The target is a bacterial flagellar FlbD family protein.

Target sequence: MIKVTRLNGEGFYVNSDLIEFIEETPDTVLSLTTSKKIVVKEDVAEIIRRIIDFRRLIAQGPRREGGESGQEAEAGDLADH

Starting nanobody, numbered sequentially along the chain: QVQLQESGGGLVQAGGSLRLSCAASGRILYILDMGWFRQAPGKEREFVATINFLDGSTYYTDSVKGRFTISRDNAKNTVYLQMNSLKPDDTAVYYCAAELIERRGSRVYLFTDYWGQGTQVTVSS

This is the structural model for those sequences.
């Protein structure tokens, strides 16, 4: 989840795994895999930075779900998941 | 628009070594993961190794642990596979794969997957 801000200043959390693509027209628009569109105040670079930071955060602990690439499978079943 | 280009394949005697390279090109903002898969004749494509480009963590299939080493060069958007102690069973077409964030025109697409064309590795007995 990453925190984003609506144009009216209301903050909320979005599941970044559901974001398919991002546009600036001129506002930043998150286009979700569900076809929903969310307009936010943050620019594209900031949204990407928050996504990357979240992915680093969930990758830090041992054997967590943080890398779906790692899957919780026994030692031999890995990363391409 | 993004392309993966493998290199380093060839013919080698059992016990020998090869180093595969795969460079990603295009309008890439971030590489998230890169890795290697292989497909022997008459078999399904199988996972070999991956590396997380954000933190450098690596994963290997059991049959290559201790013999293969995956590494990365973030500045060149390139992944490498050092293959040592090669066996005839390692004979396959090796495919590079990547998950990345890219720009397509005015859009930034997240978590897009790409595959290379493959490079042949043949290990003779």
């Amino acid at each position: 989840m990453i925190k984003v801000t609506r144009l009216n200043g209301e903050g909320f959390y979005v599941n970044s795994d559901l974001i398919e693509f991002i546009e600036e027209t001129p506002d930043t628009v998150l286009s979700l895999t569900t076809s929903k569109k969310i307009v936010v105040k943050e620019d594209v670079a900031e949204i990407i930075r928050r996504i990357i930071d979240f992915r680093r955060l969930i990758a830090q602990g041992p054997r967590r779900e943080g890398g779906e690439s790692g899957q919780e499978a026994e030692a031999g079943d890995l990363a391409d998941h | 628009q993004v392309q993966l280009q493998e290199s380093g394949g060839g013919l080698v005697q059992a016990g020998g070594s090869l180093r595969l390279s795969c460079a990603a090109s295009g309008r890439i903002l971030y590489i998230l993961d890169m890795g290697w898969f292989r497909q022997a004749p008459g078999k399904e494509r199988e996972f070999v190794a991956t590396i997380n480009f954000l933190d450098g963590s690596t994963y290997y299939t059991d049959s290559v642990k201790g013999r293969f080493t995956i590494s990365r060069d973030n500045a060149k958007n390139t992944v490498y596979l050092q293959m040592n102690s090669l066996k005839p069973d390692d004979t396959a077409v090796y495919y590079c794969a990547a998950e990345l964030i890219e720009r397509r025109g005015s859009r930034v697409y997240l978590f897009t997957d790409y595959w290379g064309q493959g490079t042949q590795v043949t290990v003779s007995s």

All structures and binding outcomes described here were predicted by computation rather than measured.

The first design, D33L/T50L, put leucines at two binder positions, in CDR1 and CDR2, that had no consistent contact with the target. The predicted verdict was a large setback against the starting nanobody, which remained the reference for comparison. The variant could not be placed on the target with confidence, so contacts offered no explanation.

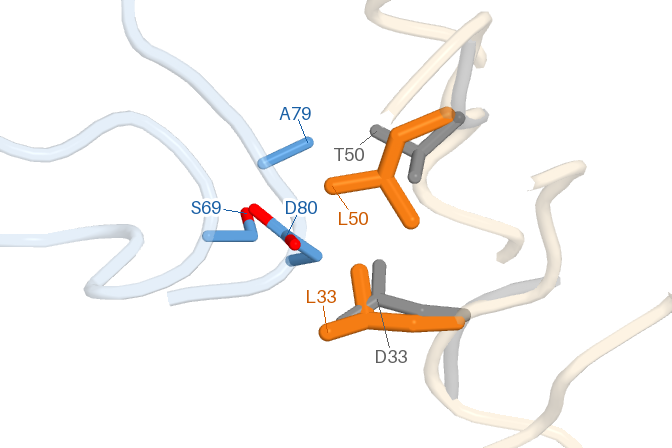
D33L/T50L overlaid on the earlier pose, with old side chains in gray, new ones in orange, and target S69, A79 and D80 in blue. In every panel, a dashed line is a polar contact in that particular model; the discussion ignores those that don't recur across predictions.

L54F/Y59R changed CDR2, where L54 rested on target I52 and Y59 on target G70. Were it adopted, the target would be held about as tightly, according to the prediction. The binder shifted, F54 settled against target R56, and R59 found no lasting partner. Neither original contact seemed essential, but the reference was kept.

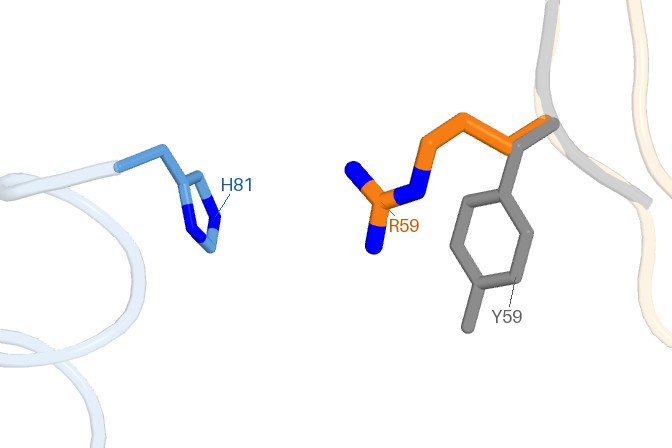
Y59R and target H81, with the old binder overlaid on the new pose.

Y59N/F111V replaced the same tyrosine along with F111 in CDR3, whose ring lay among target S16, D17, I51 and R55. With this pair, the binder ended up with worse predicted binding. In a shifted pose, N59 met target E74, while V111 only grazed target R55. Valine may have been too short to fill the ring's place, though the swaps were not separated.

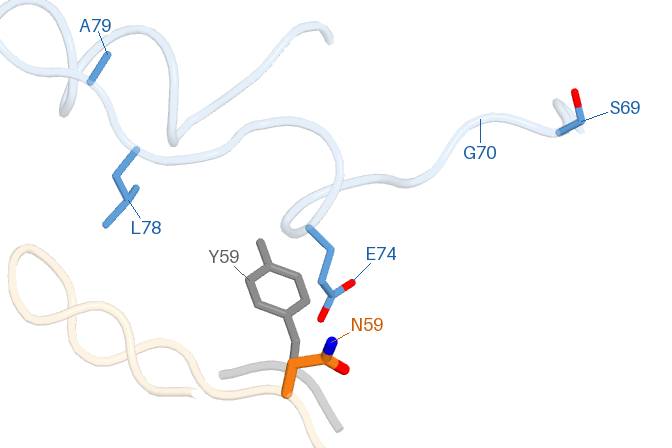
Y59N with target residues including G70 and E74.

L32D/F111D put aspartates in place of that ring and of CDR1's L32, which brushed target I52 and R55. The variant was expected to fall short of the reference. Both aspartates formed salt bridges with R55, but the binder moved: its E99 lost its own bridge to R55, Y30 left target I48, and L110 left target I22. The new charge pairs apparently could not repay the lost contacts.

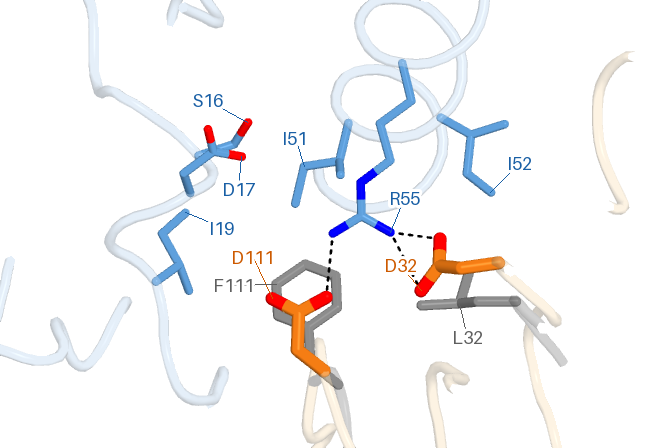
L32D/F111D with target residues including I51, I52 and R55.

L32N/G56D changed the lightly engaged L32 and a CDR2 glycine with no regular target contact. Computationally, this binder compared unfavorably with the reference. It took a different pose, with N32 skimming target I48 and I52 and D56 unpartnered. A polar amide is plausibly a poor match for two isoleucines, although losing the flexible glycine could also have mattered.

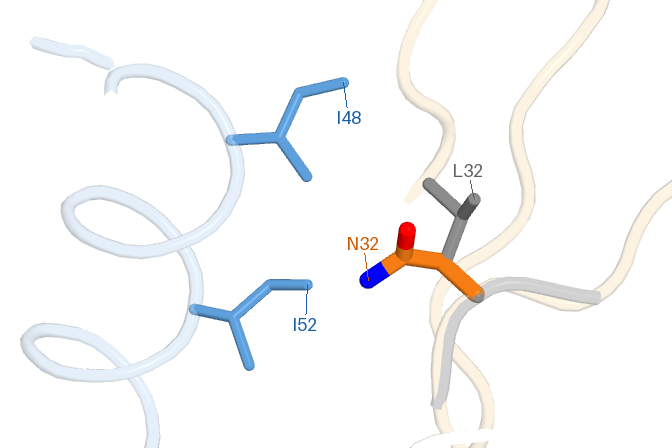
L32N with target I48 and I52, the old binder overlaid on the new pose.

L54F/V108L revisited L54, beside target I52, and enlarged CDR3's V108, which touched target V44 and shared a backbone hydrogen bond with target I22. Placed in the reference, the pair shifted predicted binding unfavorably. L108 kept the hydrogen bond but moved onto target I48, while F54 touched target I52 and R56. Since L54F had appeared in a neutral design, suspicion fell on the bulkier L108 nudging the binder aside.

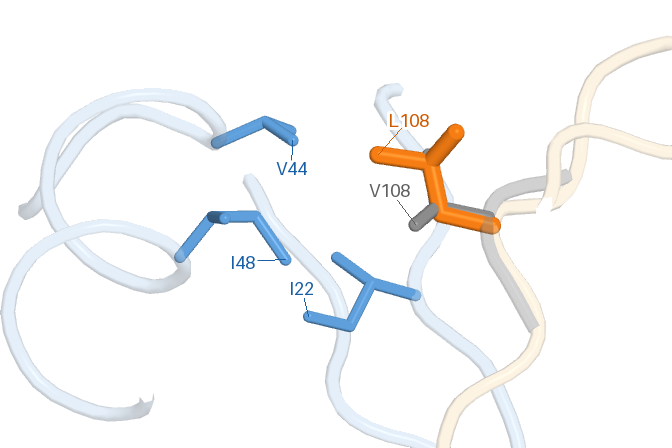
V108L with target I22, V44 and I48, the old binder overlaid on the new pose.

R107P removed a CDR3 arginine that lay against target F21 and E23 and formed a salt bridge with the latter. The prediction amounted to a neutral change, and the swap was not kept. The pose shifted, with proline still resting on E23, which suggested that the salt bridge was dispensable.

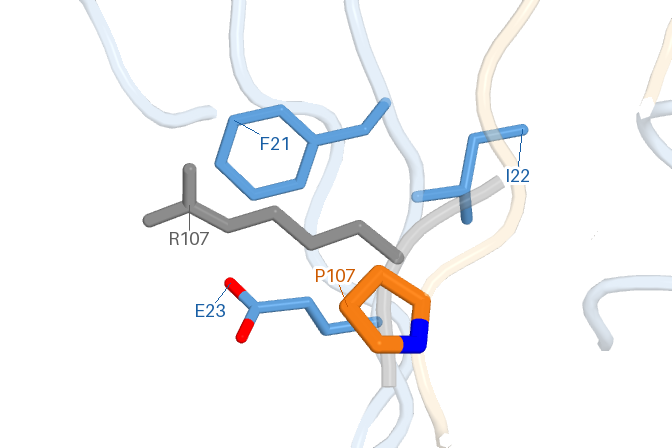
R107P with target F21, I22 and E23, the old binder overlaid on the new pose.

R107Q/Y109F changed that arginine and nearby Y109, which leaned on target E20 and F21. If it were adopted, the modelled hold on the target would be weaker. In the shifted pose, Q107 touched target F21 and E23 without a salt bridge, and F109 retained only F21. With proline tolerated at 107, the missing tyrosine hydroxyl was the likelier cause.

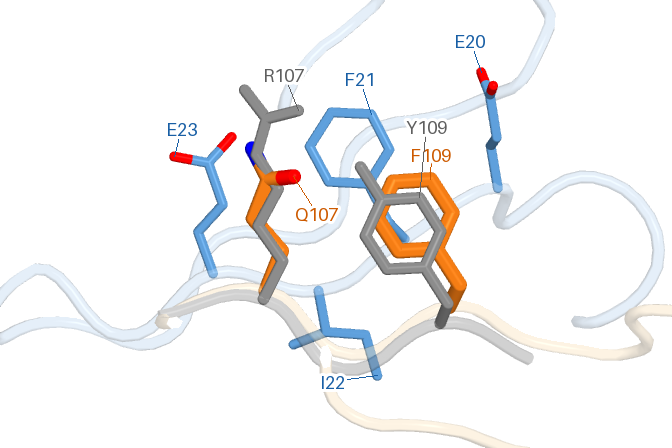
R107Q/Y109F with target E20, F21, I22 and E23.

D113Y placed an aromatic ring late in CDR3, where the aspartate had no stable target contact. Here the binder ended up binding worse in the prediction. Y113 reached target L78 and H81, but the pose moved and binder L110 lost its backbone hydrogen bond to target E20. In this setting, the new contact seemed to come at the expense of pairing with the target's strand.

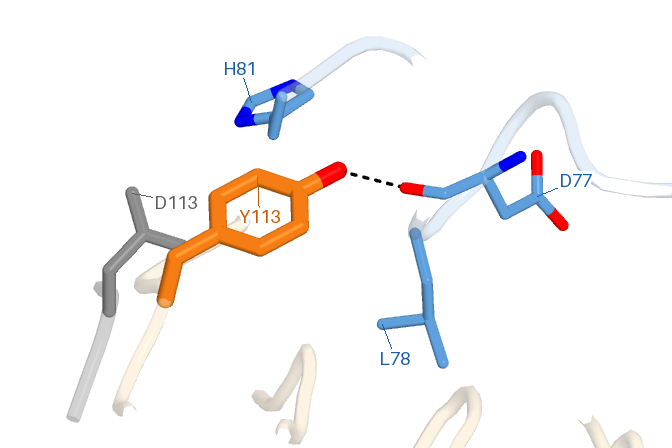
D113Y with target D77, L78 and H81.

L29G/D33Q altered two CDR1 residues: L29, in faint contact with target I48, and the unengaged D33. Given these swaps, the variant was expected to fall far short of the reference. No reliable pose emerged to explain why. Both designs that replaced D33 had now fared badly, hinting at a structural role, but each carried a second swap.

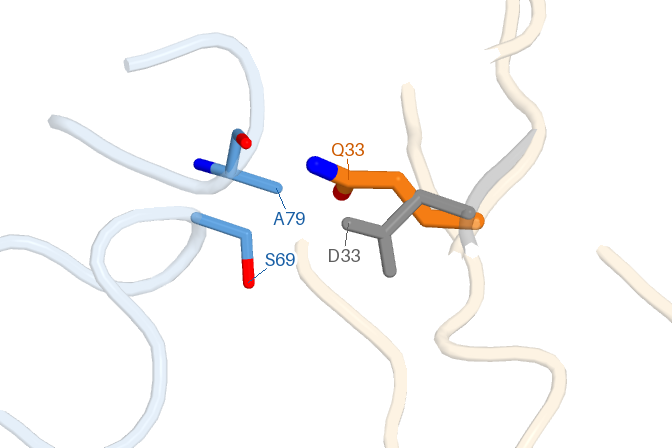
D33Q overlaid on the earlier pose, with target S69 and A79.

L32W/E99K enlarged the leucine that brushed target I52 and R55, and reversed the charge of CDR3's E99, a salt bridge partner of R55. Computationally, this binder compared favorably with the reference and took its place. W32 spread across target I51, I52 and R55, and K99 met target D77. As the pose shifted, binder Y30 left target I48 and binder F111 left target I51. The broad indole probably covered the helix better, while lysine suited an acidic neighbor; either could have driven the gain.

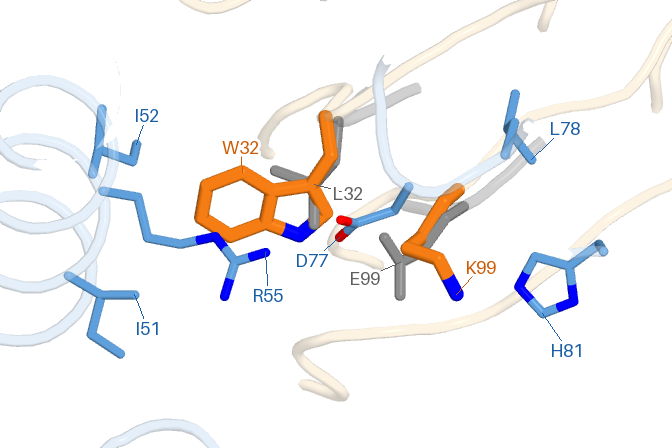
L32W/E99K with target residues including I51, I52, R55 and D77.

W32L/R107Y took that tryptophan off target I51, I52 and R55 and replaced the arginine bridging to target E23. Introduced into the new reference, the pair moved predicted binding for the worse. L32 held only R55, and Y107 lay on target F21 and E23. Binder L110 lost target I51, although Y30 regained target I48 and S106 gained a backbone bond to target E24. Losing the tryptophan's coverage was the likelier problem, since the arginine had earlier been replaceable.

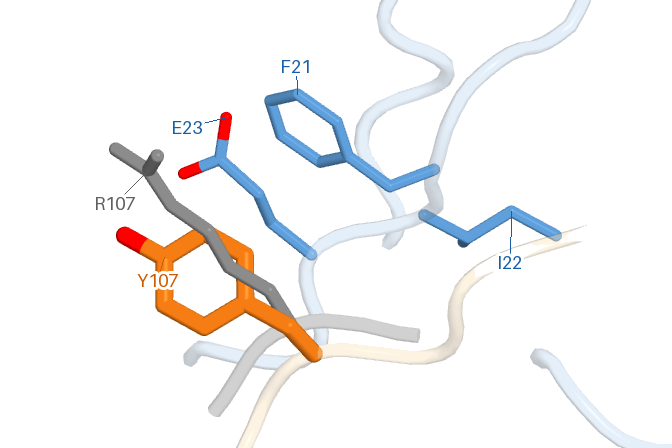
R107Y with target F21, I22 and E23.

R103S/F111Y changed two CDR3 residues: R103, which just reached target V44, and F111, now resting on target R55. The computed result was neutral, leaving the reference unchanged. S103 made no regular contact, while Y111 touched target D17 and R55 and hydrogen-bonded to the backbone of target S16. There appeared to be room for a hydroxyl, but no net benefit.

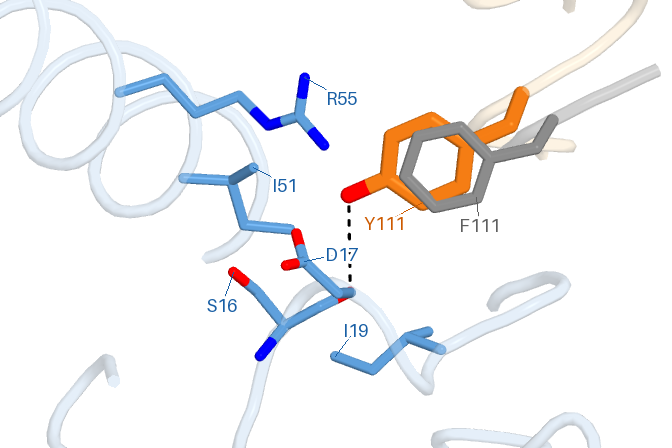
F111Y with target residues including S16, D17 and R55.

D113Y returned, now alongside W32 and K99, with the aspartate still lacking a target partner. With it adopted, the target was predicted to be held more tightly, and this design became the reference. Y113 hydrogen-bonded to target D77 and nestled against D77, L78 and H81. Binder D33 gained a hydrogen bond to target Q71, while also pressing close to the like-charged target E74. This time binder L110 kept its backbone bond, so the earlier swaps may have positioned the nanobody to use the tyrosine without that sacrifice.

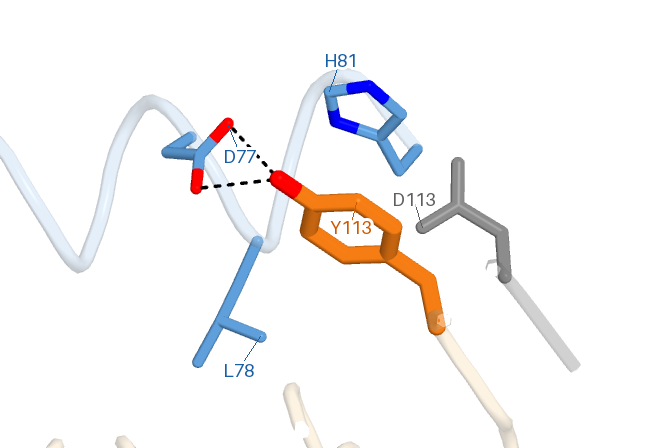
D113Y alongside target D77, L78 and H81.

D55E/F111M lengthened a CDR2 aspartate that grazed target A59 and replaced the ring lying on target D17 and R55. As for predicted binding, the binder ended up about where it had been, and neither swap was kept. E55 reached target G66, while M111 only skimmed R55. Position 111 apparently did not strictly require an aromatic ring.

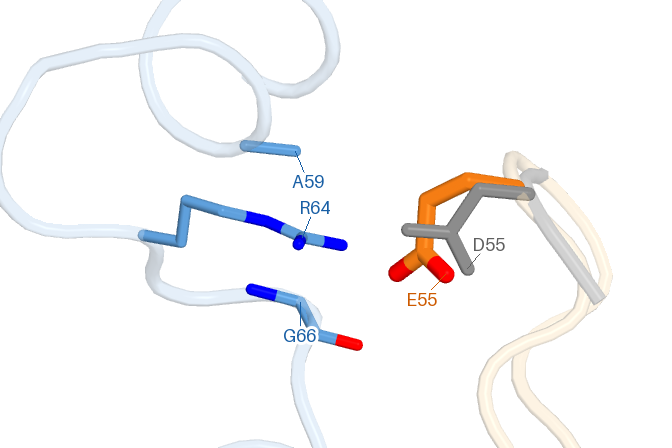
D55E with target A59, R64 and G66.

L29I/T112V reshaped the CDR1 leucine that barely reached target I48 and replaced a CDR3 threonine with no steady partner. The variant was expected to surpass the reference, and both swaps were carried forward. I29 sat fully against I48, which binder I101 gave up, while V112 stayed off the target. Isoleucine's branching may have fitted that hydrophobic spot better, but an indirect effect of V112 on the loop could not be excluded.

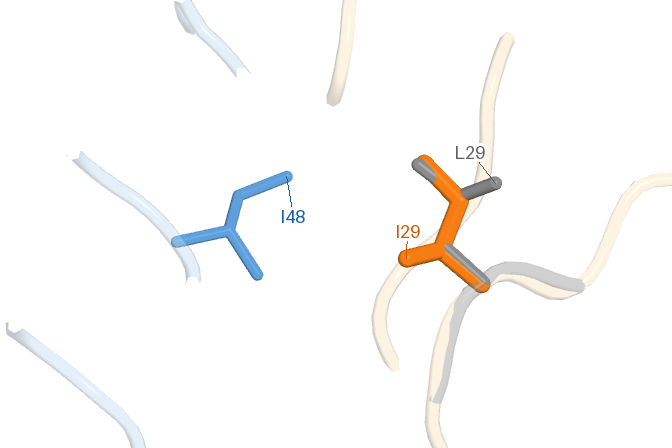
L29I with target I48.

G35F added a ring at a CDR1 glycine in marginal contact with target L78. In the computed complex, the binder bound less well than the reference. F35 touched target E74, A75 and L78, binder A97 reached L78, and binder S57 bonded to target Q71. However, binder D33 and T50 both lost their hydrogen bonds to Q71. The added bulk probably disrupted an arrangement worth more than the new contacts.

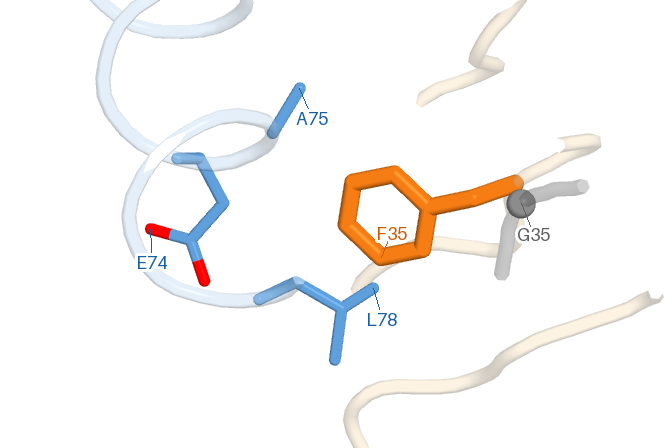
G35F with target E74, A75 and L78.

W32Q/S106H replaced the tryptophan covering target I51, I52 and R55, plus a CDR3 serine that lightly touched target I22, E23 and E24. Placed in the reference, the pair sharply worsened predicted binding. Q32 offered only a hydrogen bond to R55, while H106 made a backbone bond with E24 and touched target T25. Binder V108 and F111 gained hydrophobic contacts, but L54 left R55, and D33 and Y59 lost hydrogen bonds to target Q71 and E72. As with earlier designs, the missing nonpolar bulk at 32 was the likely culprit.

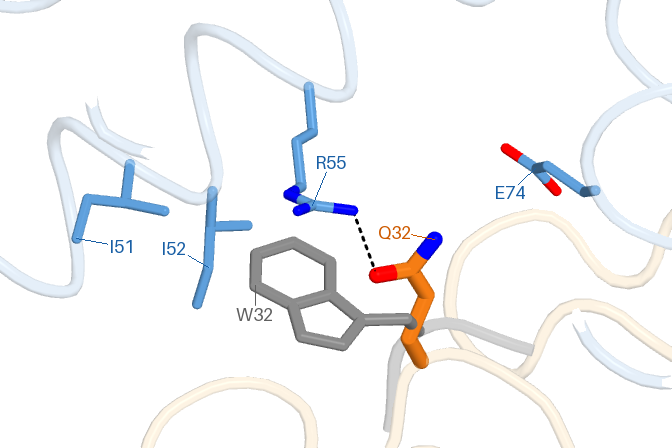
W32Q with target I51, I52, R55 and E74.

Y113N shrank the tyrosine that bonded to target D77 and lay against target L78 and H81. The predicted outcome was a setback. N113 scarcely reached H81, and hydrogen bonds from binder D33, T50 and Y59 to target Q71 and E72 disappeared. The tyrosine seemed to steady contacts along that whole target helix.

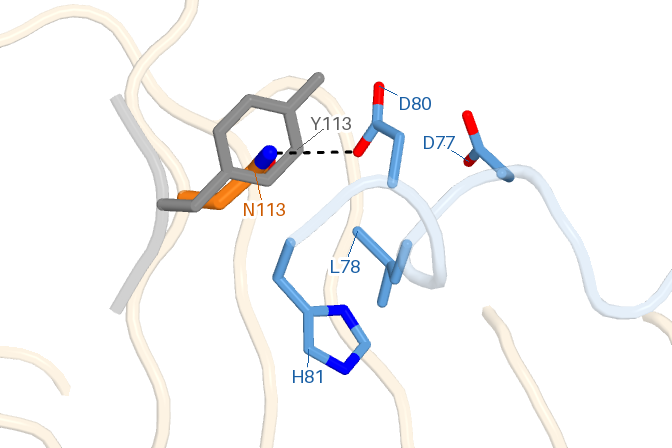
Y113N with target D77, L78, D80 and H81.

The best design overall carried L29I/L32W/E99K/T112V/D113Y. It had a confidently modelled interface and was predicted to bind far better than the starting nanobody.

Final sequence: QVQLQESGGGLVQAGGSLRLSCAASGRIIYIWDMGWFRQAPGKEREFVATINFLDGSTYYTDSVKGRFTISRDNAKNTVYLQMNSLKPDDTAVYYCAAKLIERRGSRVYLFVYYWGQGTQVTVSS

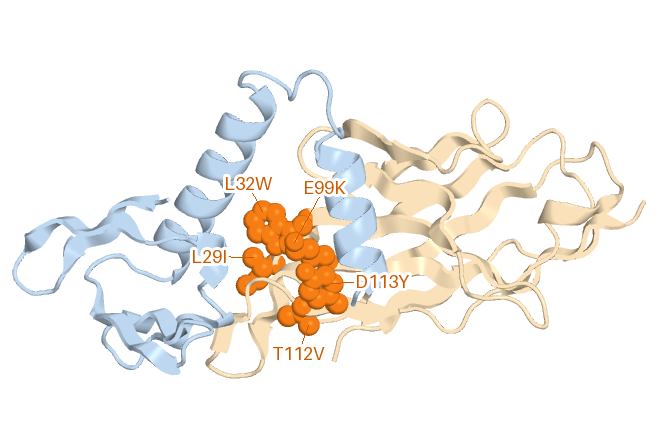
The final complex, with the target in pale blue, the binder in pale orange, and side chains that differ from the start as orange spheres.

The predictions favored a binder that engaged three parts of this target together. The helix bearing target I48, I51, I52 and R55 suited hydrophobic side chains: tryptophan at binder position 32 and isoleucine at 29, supported by Y30 and L54. Both swaps arrived with partners, but every design with a smaller polar residue at 32, or a return to leucine, lost ground.

Along the target's E20 to E23 strand, the predictions favored keeping the backbone hydrogen bonds of binder V108 and L110, with tyrosine between them. Binder R107's salt bridge looked optional. Position 111 accepted large uncharged residues (phenylalanine, tyrosine or methionine), whereas designs with valine or aspartate there did worse.

The stretch from target Q71 to H81 suited a lysine at binder 99, bridging to target E74 and D77 despite the nearby target R55, and a tyrosine at 113, which helped only once W32 and K99 were present. Binder D33, T50 and Y59 supplied hydrogen bonds, and framework F37, F47 and W115 added aromatic packing. The predictions argued for retaining polar D33 and T50, avoiding bulk at 35, and passing up new contacts that came at the cost of the strand's backbone pairing or the existing hydrogen bonds to target Q71.